The target is YfaZ from Saccharospirillaceae: MAENLESCFMFKKTLAAVLATASASVFAGGAVDFALSDKSVRLEHDAVLVGTGAHLSTGGIYNEDSGNWALSAGFNAVDATMANRELIGGVGFRGFGLHTVQSDISVAIGVGGFLRWQPDFMNGLGLEGQGYVAPSILSFGDLVDTYEGVGRLTYKVLPQARAFLGYHVLGGTYTDGNVWEAVDSTFHIGFRITY

The starting antibody Fv, with heavy (HC) and light (LC) chains each numbered sequentially: VH: EVQLVESGAEVKKPGSSVKVSCKASGYTKTNYVDHWVRQAPGQGLEWMGGININFAEIYYAQKFQGRVTITADESTSTAYMELSSLRSEDTAVYYCARERATGGKREEVWGQGTTVTVSS VL: QSALTQPASVSGSLGQSVTISCTGTSSDFRNLKYVSWYQQHPGKAPNLMIYEDKRPSGVSNRFSGSKSGNTASLTISGLQAEDEADYYCSSIASGSIVVFGGGTKLTVL

A model of the two together, with the target as the first chain:
């Protein structure tokens, strides 16, 4: 109980700082994701760095059941959507700060990317996925490795809004006991607002 | 059948801004990209930028980065291009074009062009 | 100077064929991607004639496109008077940037 309250407090303080930094940025477009599961809440901002072919993302997740949380920030080189209007994808890096009962805060840098597929013939339905892997050389503190994966089925409900349902996994293996600890491993629902 | 109708011709002074609109008629829902292309008198085509509203992706040619702003209002099916800090070299016809895939084939429709004249 | 080079003009006689080239001049265009061809009559907006090796609906089968490495070609067979126009190629560079060639004036003799 007390550890979960401390984790929530640290998450709130850290998330506020991340969101304040992202809010100060000047950009022409982007998206905000809000995801809810039976155990966790996730918020992510994906900023389009117009004219560069890149996206900058920041996000946080809090698992109410365990008190675990994570913050992340990433950079992806995004493939041209002008050539394929139905598919967008990127590759890059994502930094993670994980807080679990196994360790205070541990840091990892993952390599990976994302893919979103929204073909016209599916009448507003779409599929998307994201994955990052941090091997031991890029896992710091008490971490040996770190993985994130997400898969979603999406549906366009309004011009600038998509609803989704999916599964998200985020966690890592810790040096103490060589135990894998999940920040999140849940089914979720949510929405994505583009601006 | 989709048609693009651009706003009327404009005469502007150097240093000002111009905002050209491009309204689509006919129903088009998803998975399209709007392009902005200009053509100075007696010159070739010059791509300025584009927007994929479905993924919220906006691209600008490096030459116009910092001076051009491309936006869209999906509810009115209208795209906008604003060019700031106008110079006499910006005198041109400004076209909008919409490309989309339909049944696996690319379709592309162009507006009639908007003449922008920049003079003192 | 455009990164896509086209001849300034080409000509052909009625009923014959003509080919217009489009050549990449930089490392971004060593292998041209998503080549498109546009026809523009004086005072009118451009019209998409070819994308890659395909024709949009309503475009005559007299028009065909091909590409090999850094060069793309538009071939117009059975030349008609109405084919006299300016022709532009385009391709996509890194960062989703569209680039047009300098244009080619086709004269039908």
């Amino acid at each position: 109980m007390a550890e979960n309250l401390e984790s929530c407090f640290m998450f709130k303080k850290t998330l506020a700082a991340v969101l304040a930094t992202a809010s100060a940025s000047v950009f022409a477009g982007g998206a905000v994701d809000f995801a809810l599961s039976d155990k966790s809440v996730r918020l992510e901002h994906d900023a389009v760095l117009v004219g560069t072919g890149a996206h900058l993302s920041t996000g946080g997740i809090y698992n109410e059941d365990s008190g675990n949380w994570a913050l992340s920030a990433g950079f992806n080189a995004v493939d041209a959507t002008m050539a394929n209007r139905e598919l967008i994808g990127g590759v890059g890096f994502r930094g993670f700060g994980l807080h679990t009962v196994q360790s205070d805060i541990s840091v990892a840098i993952g390599v990976g990317g994302f893919l979103r597929w929204q073909p016209d013939f599916m009448n507003g339905l779409g599929l998307e996925g994201q994955g990052y892997v941090a091997p031991s050389i890029l896992s710091f503190g008490d971490l040996v490795d770190t993985y994130e994966g997400v898969g979603r089925l999406t549906y366009k409900v309004l011009p600038q809004a998509r609803a989704f349902l999916g599964y998200h996994v985020l966690g890592g293996t810790y040096t103490d006991g060589n135990v894998w600890e999940a920040v999140d491993s849940t089914f979720h629902i949510g929405f994505r607002i583009t601006y | 059948e989709v048609q693009l109708v651009e706003s009327g011709a404009e005469v502007k002074k150097p240093g000002s801004s111009v905002k050209v609109s491009c309204k689509a008629s006919g129903y088009t829902k998803t998975n399209y990209v709007d392009h902005w292309v200009r053509q100075a008198p007696g010159q070739g085509l010059e791509w300025m930028g584009g927007i994929n509203i479905n993924f919220a992706e906006i691209y600008y040619a490096q030459k116009f980065q910092g001076r051009v702003t491309i936006t869209a209002d999906e509810s009115t099916s209208t795209a906008y291009m604003e060019l700031s800090s106008l110079r006499s070299e910006d005198t041109a016809v400004y076209y909008c074009a919409r490309e989309r895939a339909t049944g696996g084939k690319r379709e592309e429709v162009w507006g009639q062009g908007t003449t922008v004249t920049v003079s003192s | 100077q455009s990164a896509l080079t086209q001849p300034a003009s080409v000509s052909g006689s009625l009923g014959q064929s003509v080919t217009i080239s489009c050549t990449g001049t930089s490392s971004d265009f060593r292998n041209l991607k998503y080549v498109s061809w546009y026809q523009q009559h004086p005072g009118k907006a451009p019209n998409l004639m070819i994308y890659e090796d395909k024709r949009p609906s309503g475009v005559s089968n007299r028009f065909s496109g091909s590409k090999s490495g850094n060069t793309a070609s538009l071939t117009i067979s059975g030349l008609q008077a109405e084919d006299e126009a300016d022709y532009y190629c385009s391709s996509i560079a890194s960062g989703s940037i569209v680039v047009f060639g300098g244009g080619t004036k086709l004269t039908v003799l």

All structures and binding changes here are computed predictions, and none has been confirmed by measurement.

Q: In round 1, HC A56 rests against target T194, and LC S96 grazes target D79, A80 and T81. Is complex formation favoured or disfavoured by HC A56->G with LC S96->I?

A: Favoured, by prediction, and both are carried forward. The binder shifts position: the HC G56 backbone hydrogen-bonds to target T194, LC I96 brushes target R85, and HC E57 gains a salt bridge to target R116. Removing the methyl may let the backbone approach, though neither substitution is tested alone.

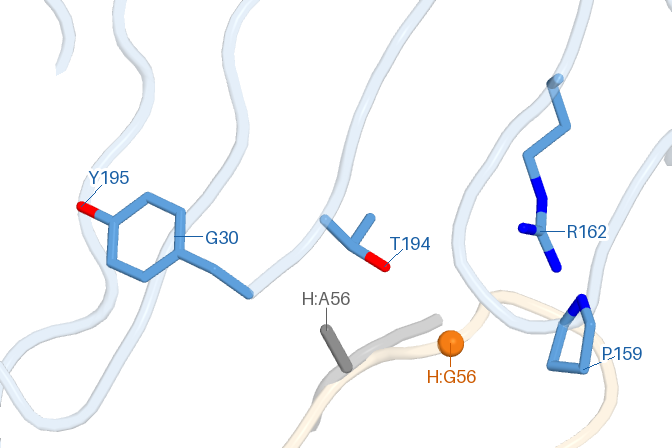
HC A56->G near target R162 and T194, with the old side chain gray, the new orange and the target blue. Here and below, any dashes link polar atoms that lie close in one sampled model; the discussion ignores those that don't recur across predictions.

Q: LC Y34 now lies against target M82. Does LC Y34->I undermine the best design so far?

A: No, it is predicted to keep pace, and tyrosine stays. Isoleucine also contacts target M82, so that contact apparently needs no aromatic ring.

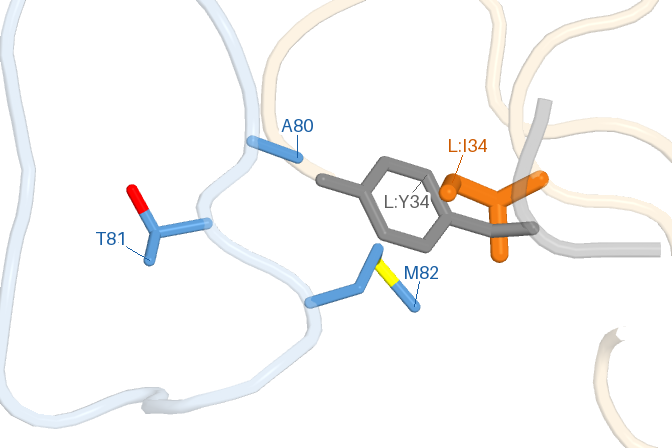
LC Y34->I near target A80, T81 and M82.

Q: HC K29 forms a salt bridge with target D120, and HC A101 makes backbone hydrogen bonds with target N84 and R85. How do HC K29->H and HC A101->E change binding?

A: They erode predicted binding and are dropped. HC H29 has no steady contact, and HC E101 only skims target N84 and R85. Losing the backbone pairing may be the cost, although the salt bridge goes too.

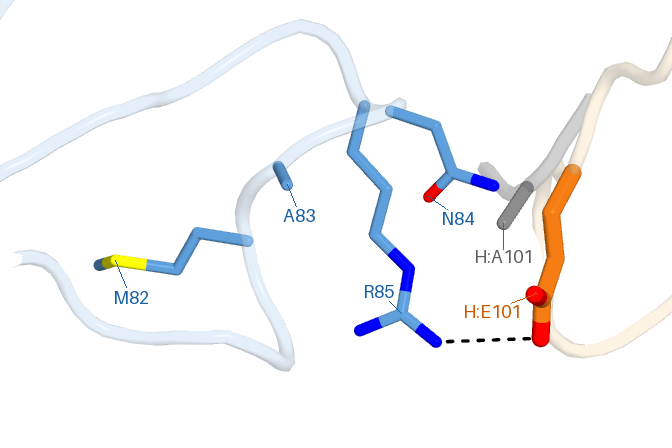
HC A101->E near target N84 and R85.

Q: LC S94 hydrogen-bonds to the backbone of target T52 and V78. Is LC S94->R a downgrade when paired with HC K29->G, which replaces the partner of target D120?

A: No, it is modelled as a lateral move and is not kept. LC R94 retains the bond to target T52 and leans on target G53, while HC G29 hardly reaches target D120. The salt bridge may be dispensable, unless arginine compensates.

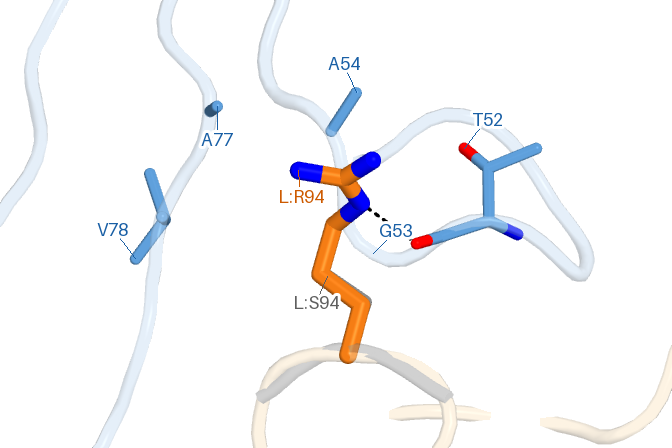
LC S94->R near target T52, G53 and V78.

Q: HC F55 nestles among target E86, L87, I88, R116, W117 and Q118, while LC G95 grazes target V78, A80 and R85. What are HC F55->M and LC G95->L likely to do to binding?

A: They are expected to diminish it, so neither stays. HC M55 packs against only target I88 and R116, adding a backbone bond to target R162. LC L95 meets target G53, V78, D79 and I88. Flexible methionine probably fills its site less well than the broad ring, but leucine could share the blame.

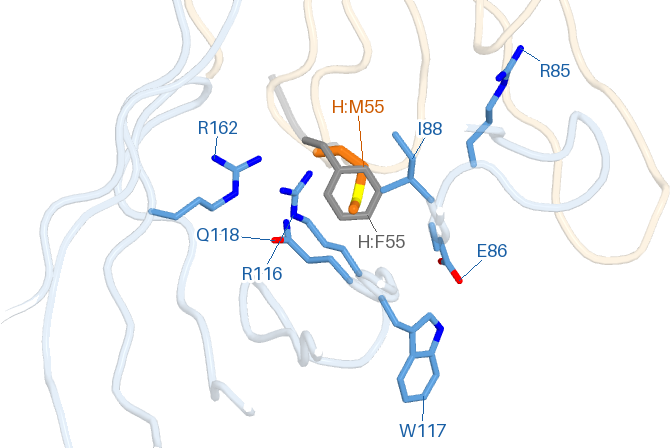
HC F55->M near target I88, R116, W117 and Q118.

Q: LC I92 contacts target M82, and LC G95 still only skims the target. Does LC I92->K with LC G95->V improve binding?

A: No, predicted binding is far worse, and both are discarded. LC K92 trades a hydrophobic contact for a positive charge near target R85, which probably repels it. LC V95 adds only glancing contacts.

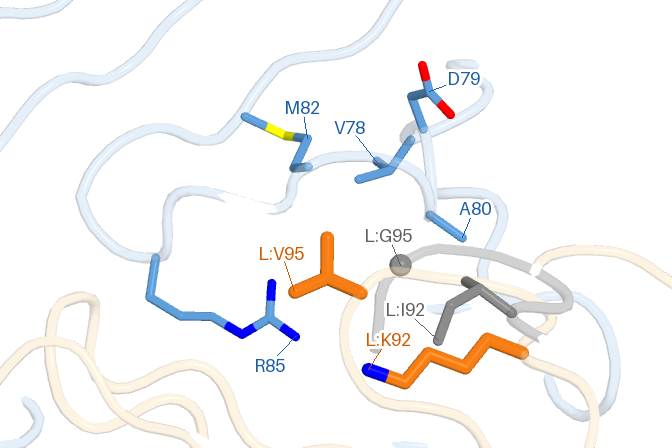
LC G95->V and LC I92->K near target V78, M82 and R85.

Q: HC N52 brushes target R85, and HC N54 hydrogen-bonds to target Q118 and R162. Do HC N52->Y and HC N54->H favour or disfavour the complex?

A: They disfavour it in the prediction and are set aside. HC Y52 lies along target R85 and bonds to its backbone. HC H54 keeps the bond to target R162 but loses those to target Q118, suggesting that the small amide fits better there.

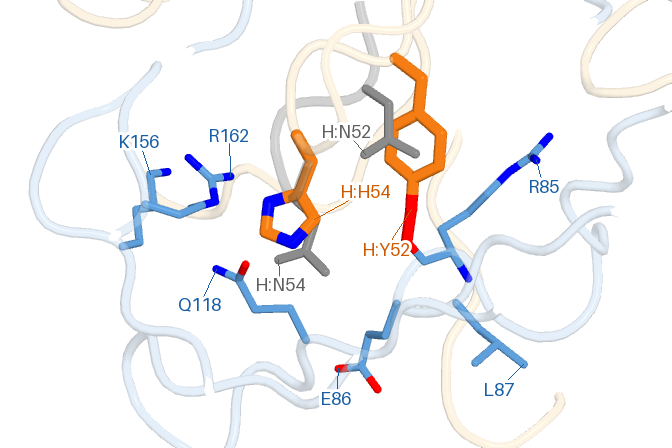
HC N54->H and HC N52->Y near target R85, Q118 and R162.

Q: HC K29 pairs with target D120, and HC A101 with the backbone of target N84 and R85. Do HC K29->Y and HC A101->G undermine the best design so far?

A: No, computed binding keeps pace, though neither is adopted. HC Y29 scarcely meets target D120, while HC G101 keeps the backbone bond to target R85, perhaps enough to hold the loop.

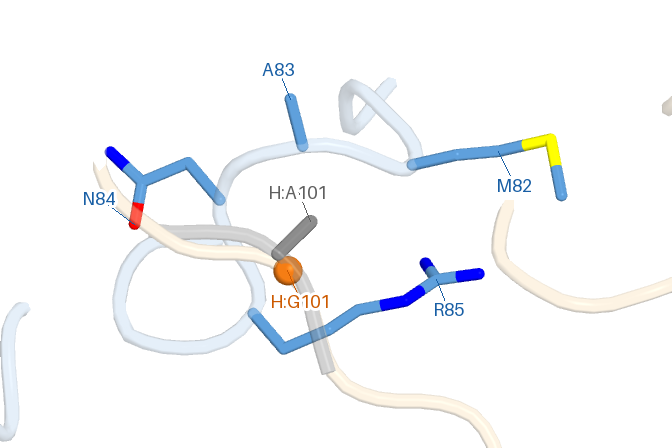
HC A101->G near target N84 and R85.

Q: HC N31 hydrogen-bonds to target E86, and LC I97 touches target T52. How do HC N31->H and LC I97->Y change binding?

A: They leave predicted binding as is and are not retained. HC H31 loses the bond but contacts target R85, E86 and D120, and LC Y97 settles on target G51. Gains and losses may cancel.

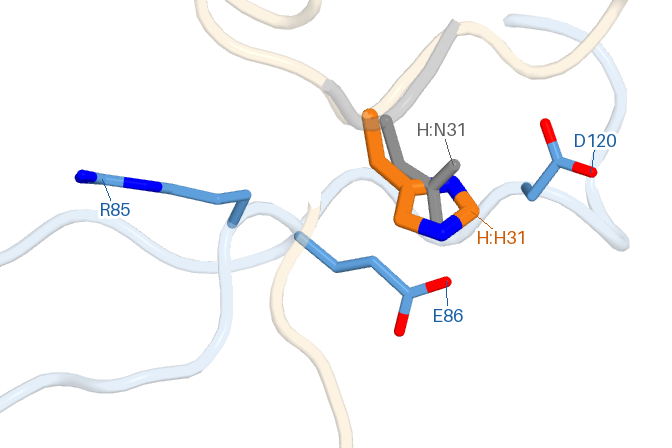
HC N31->H near target R85, E86 and D120.

Q: HC A101 holds target N84 and R85 by their backbone, and LC G95 lightly touches target V78, A80 and R85. Should HC A101->F with LC G95->E be considered a downgrade?

A: No, it is a predicted upgrade, and both are carried forward. HC F101 keeps the backbone bonds and adds packing on target M82 and A83. LC E95 contacts target G53 and V78 and hydrogen-bonds to target H55. The added nonpolar surface, the polar bond or both could explain the gain.

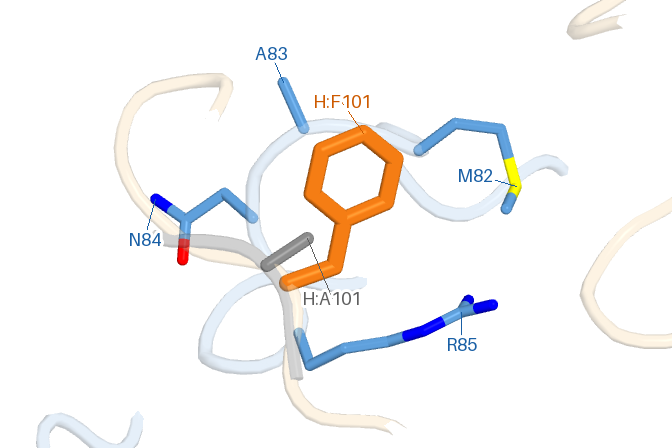
HC A101->F near target M82, A83, N84 and R85.

Q: LC E95 now bonds to target H55, and HC K29 still pairs with target D120. What are HC K29->Y and LC E95->G likely to do to binding?

A: Diminish it, the prediction says, so both are dropped. HC Y29 rests on target D120 without a salt bridge, and target H55 loses its bonds to LC E95 and HC Y59. Since HC Y29 is tolerated in round 8, losing the glutamate is the likelier cause.

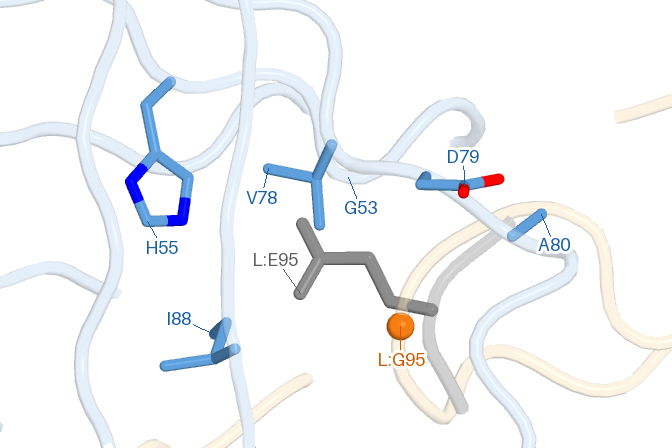
LC E95->G near target G53, H55 and V78.

Q: HC G56 bonds through its backbone to target T194, and LC Y34 touches target M82. Does HC G56->E with LC Y34->F improve binding?

A: No, modelled binding worsens, and neither is kept. HC E56 contacts target P159 and Q160 in place of target T194, and LC F34 has no lasting contact. A side chain at HC position 56 may obstruct the backbone bond, as alanine seems to.

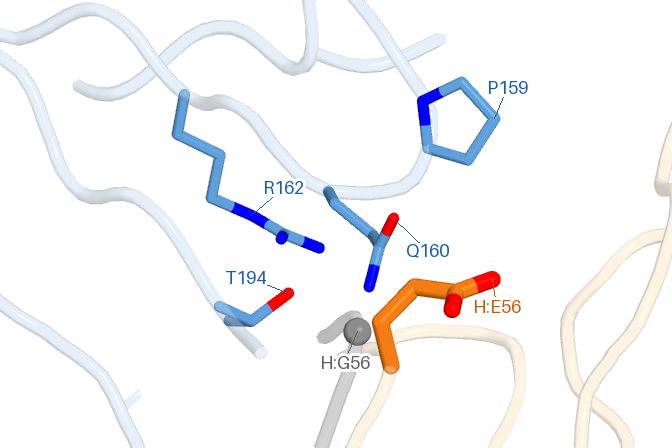
HC G56->E near target P159, Q160 and T194.

Q: HC N52 only just reaches target R85. Is complex formation favoured or disfavoured by HC N52->L alone?

A: Favoured, as computed, and leucine is carried forward. It packs against target R85, plausibly along the arginine's nonpolar stem. Elsewhere HC Y59 gains packing on target H55 and HC A72 on target P159, while HC K29 and T30 lose contacts with target D120.

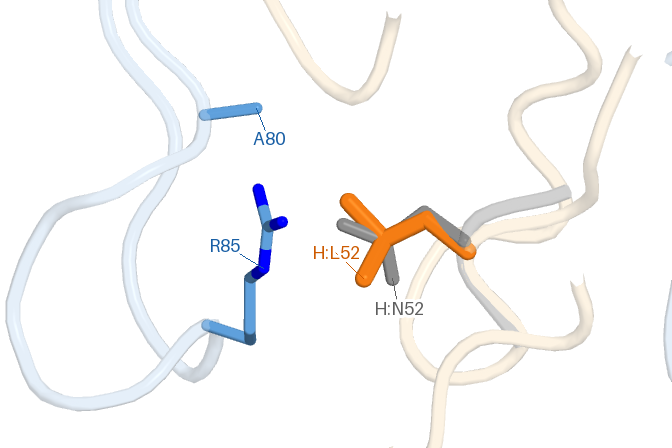
HC N52->L near target A80 and R85.

Q: HC I58 sits against target Q160 and Y195, and HC F101 now against target N84 and R85. Do HC I58->T and HC F101->R undermine the best design so far?

A: Yes, predicted binding falls sharply, and both are rejected. HC T58 bonds to the backbone of target Y195 but leaves target Q160. HC R101 touches target M82 and R85, placing two positive charges together. Repulsion is plausible, as in round 6, though threonine may contribute.

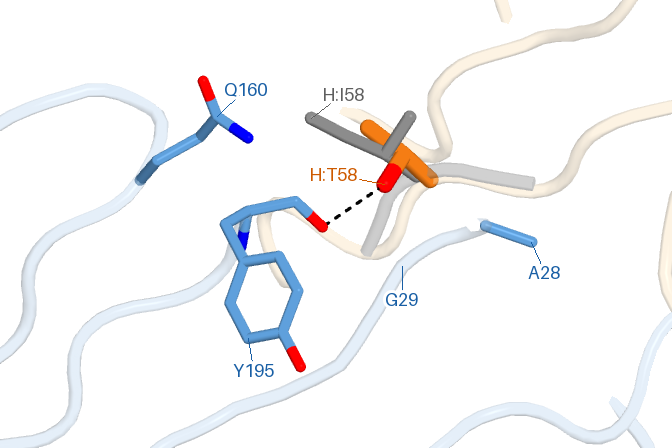
HC I58->T near target Q160 and Y195.

The overall best comes from round 13 and is predicted to bind far better than the start. It carries HC N52->L, HC A56->G, HC A101->F, LC G95->E and LC S96->I: VH: EVQLVESGAEVKKPGSSVKVSCKASGYTKTNYVDHWVRQAPGQGLEWMGGILINFGEIYYAQKFQGRVTITADESTSTAYMELSSLRSEDTAVYYCARERFTGGKREEVWGQGTTVTVSS VL: QSALTQPASVSGSLGQSVTISCTGTSSDFRNLKYVSWYQQHPGKAPNLMIYEDKRPSGVSNRFSGSKSGNTASLTISGLQAEDEADYYCSSIASEIIVVFGGGTKLTVL

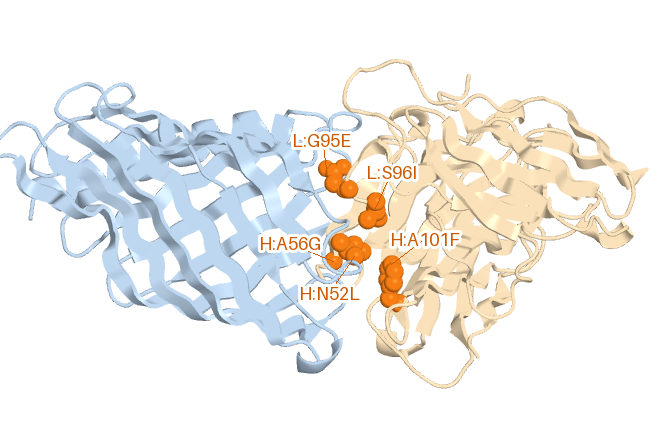
The whole final complex, with the target pale blue, the binder pale orange and side chains that differ from the start as orange spheres.

The predictions favour surrounding target R85 with nonpolar side chains (HC V33, L52 and F101, and LC I96) and meeting its charge with HC E99. In the second heavy-chain binding loop, they favour an amide at HC 54 for target Q118, an aromatic ring at HC 55 for the patch around target I88, and glycine at HC 56 for target T194. Beside these, acidic HC E57 pairs with target R116 and R192, and hydrophobic HC I58 covers target Y195. Glutamate suits LC 95, within reach of target H55.

HC 29 and 31 and LC 34, 94 and 97 appear to tolerate some change, though most of these preferences rest on paired substitutions. Avoid disturbing the hydrogen bonds of HC 54 and 56, and above all avoid a positive charge at LC 92 or HC 101 beside target R85, a feature of both of the largest predicted losses.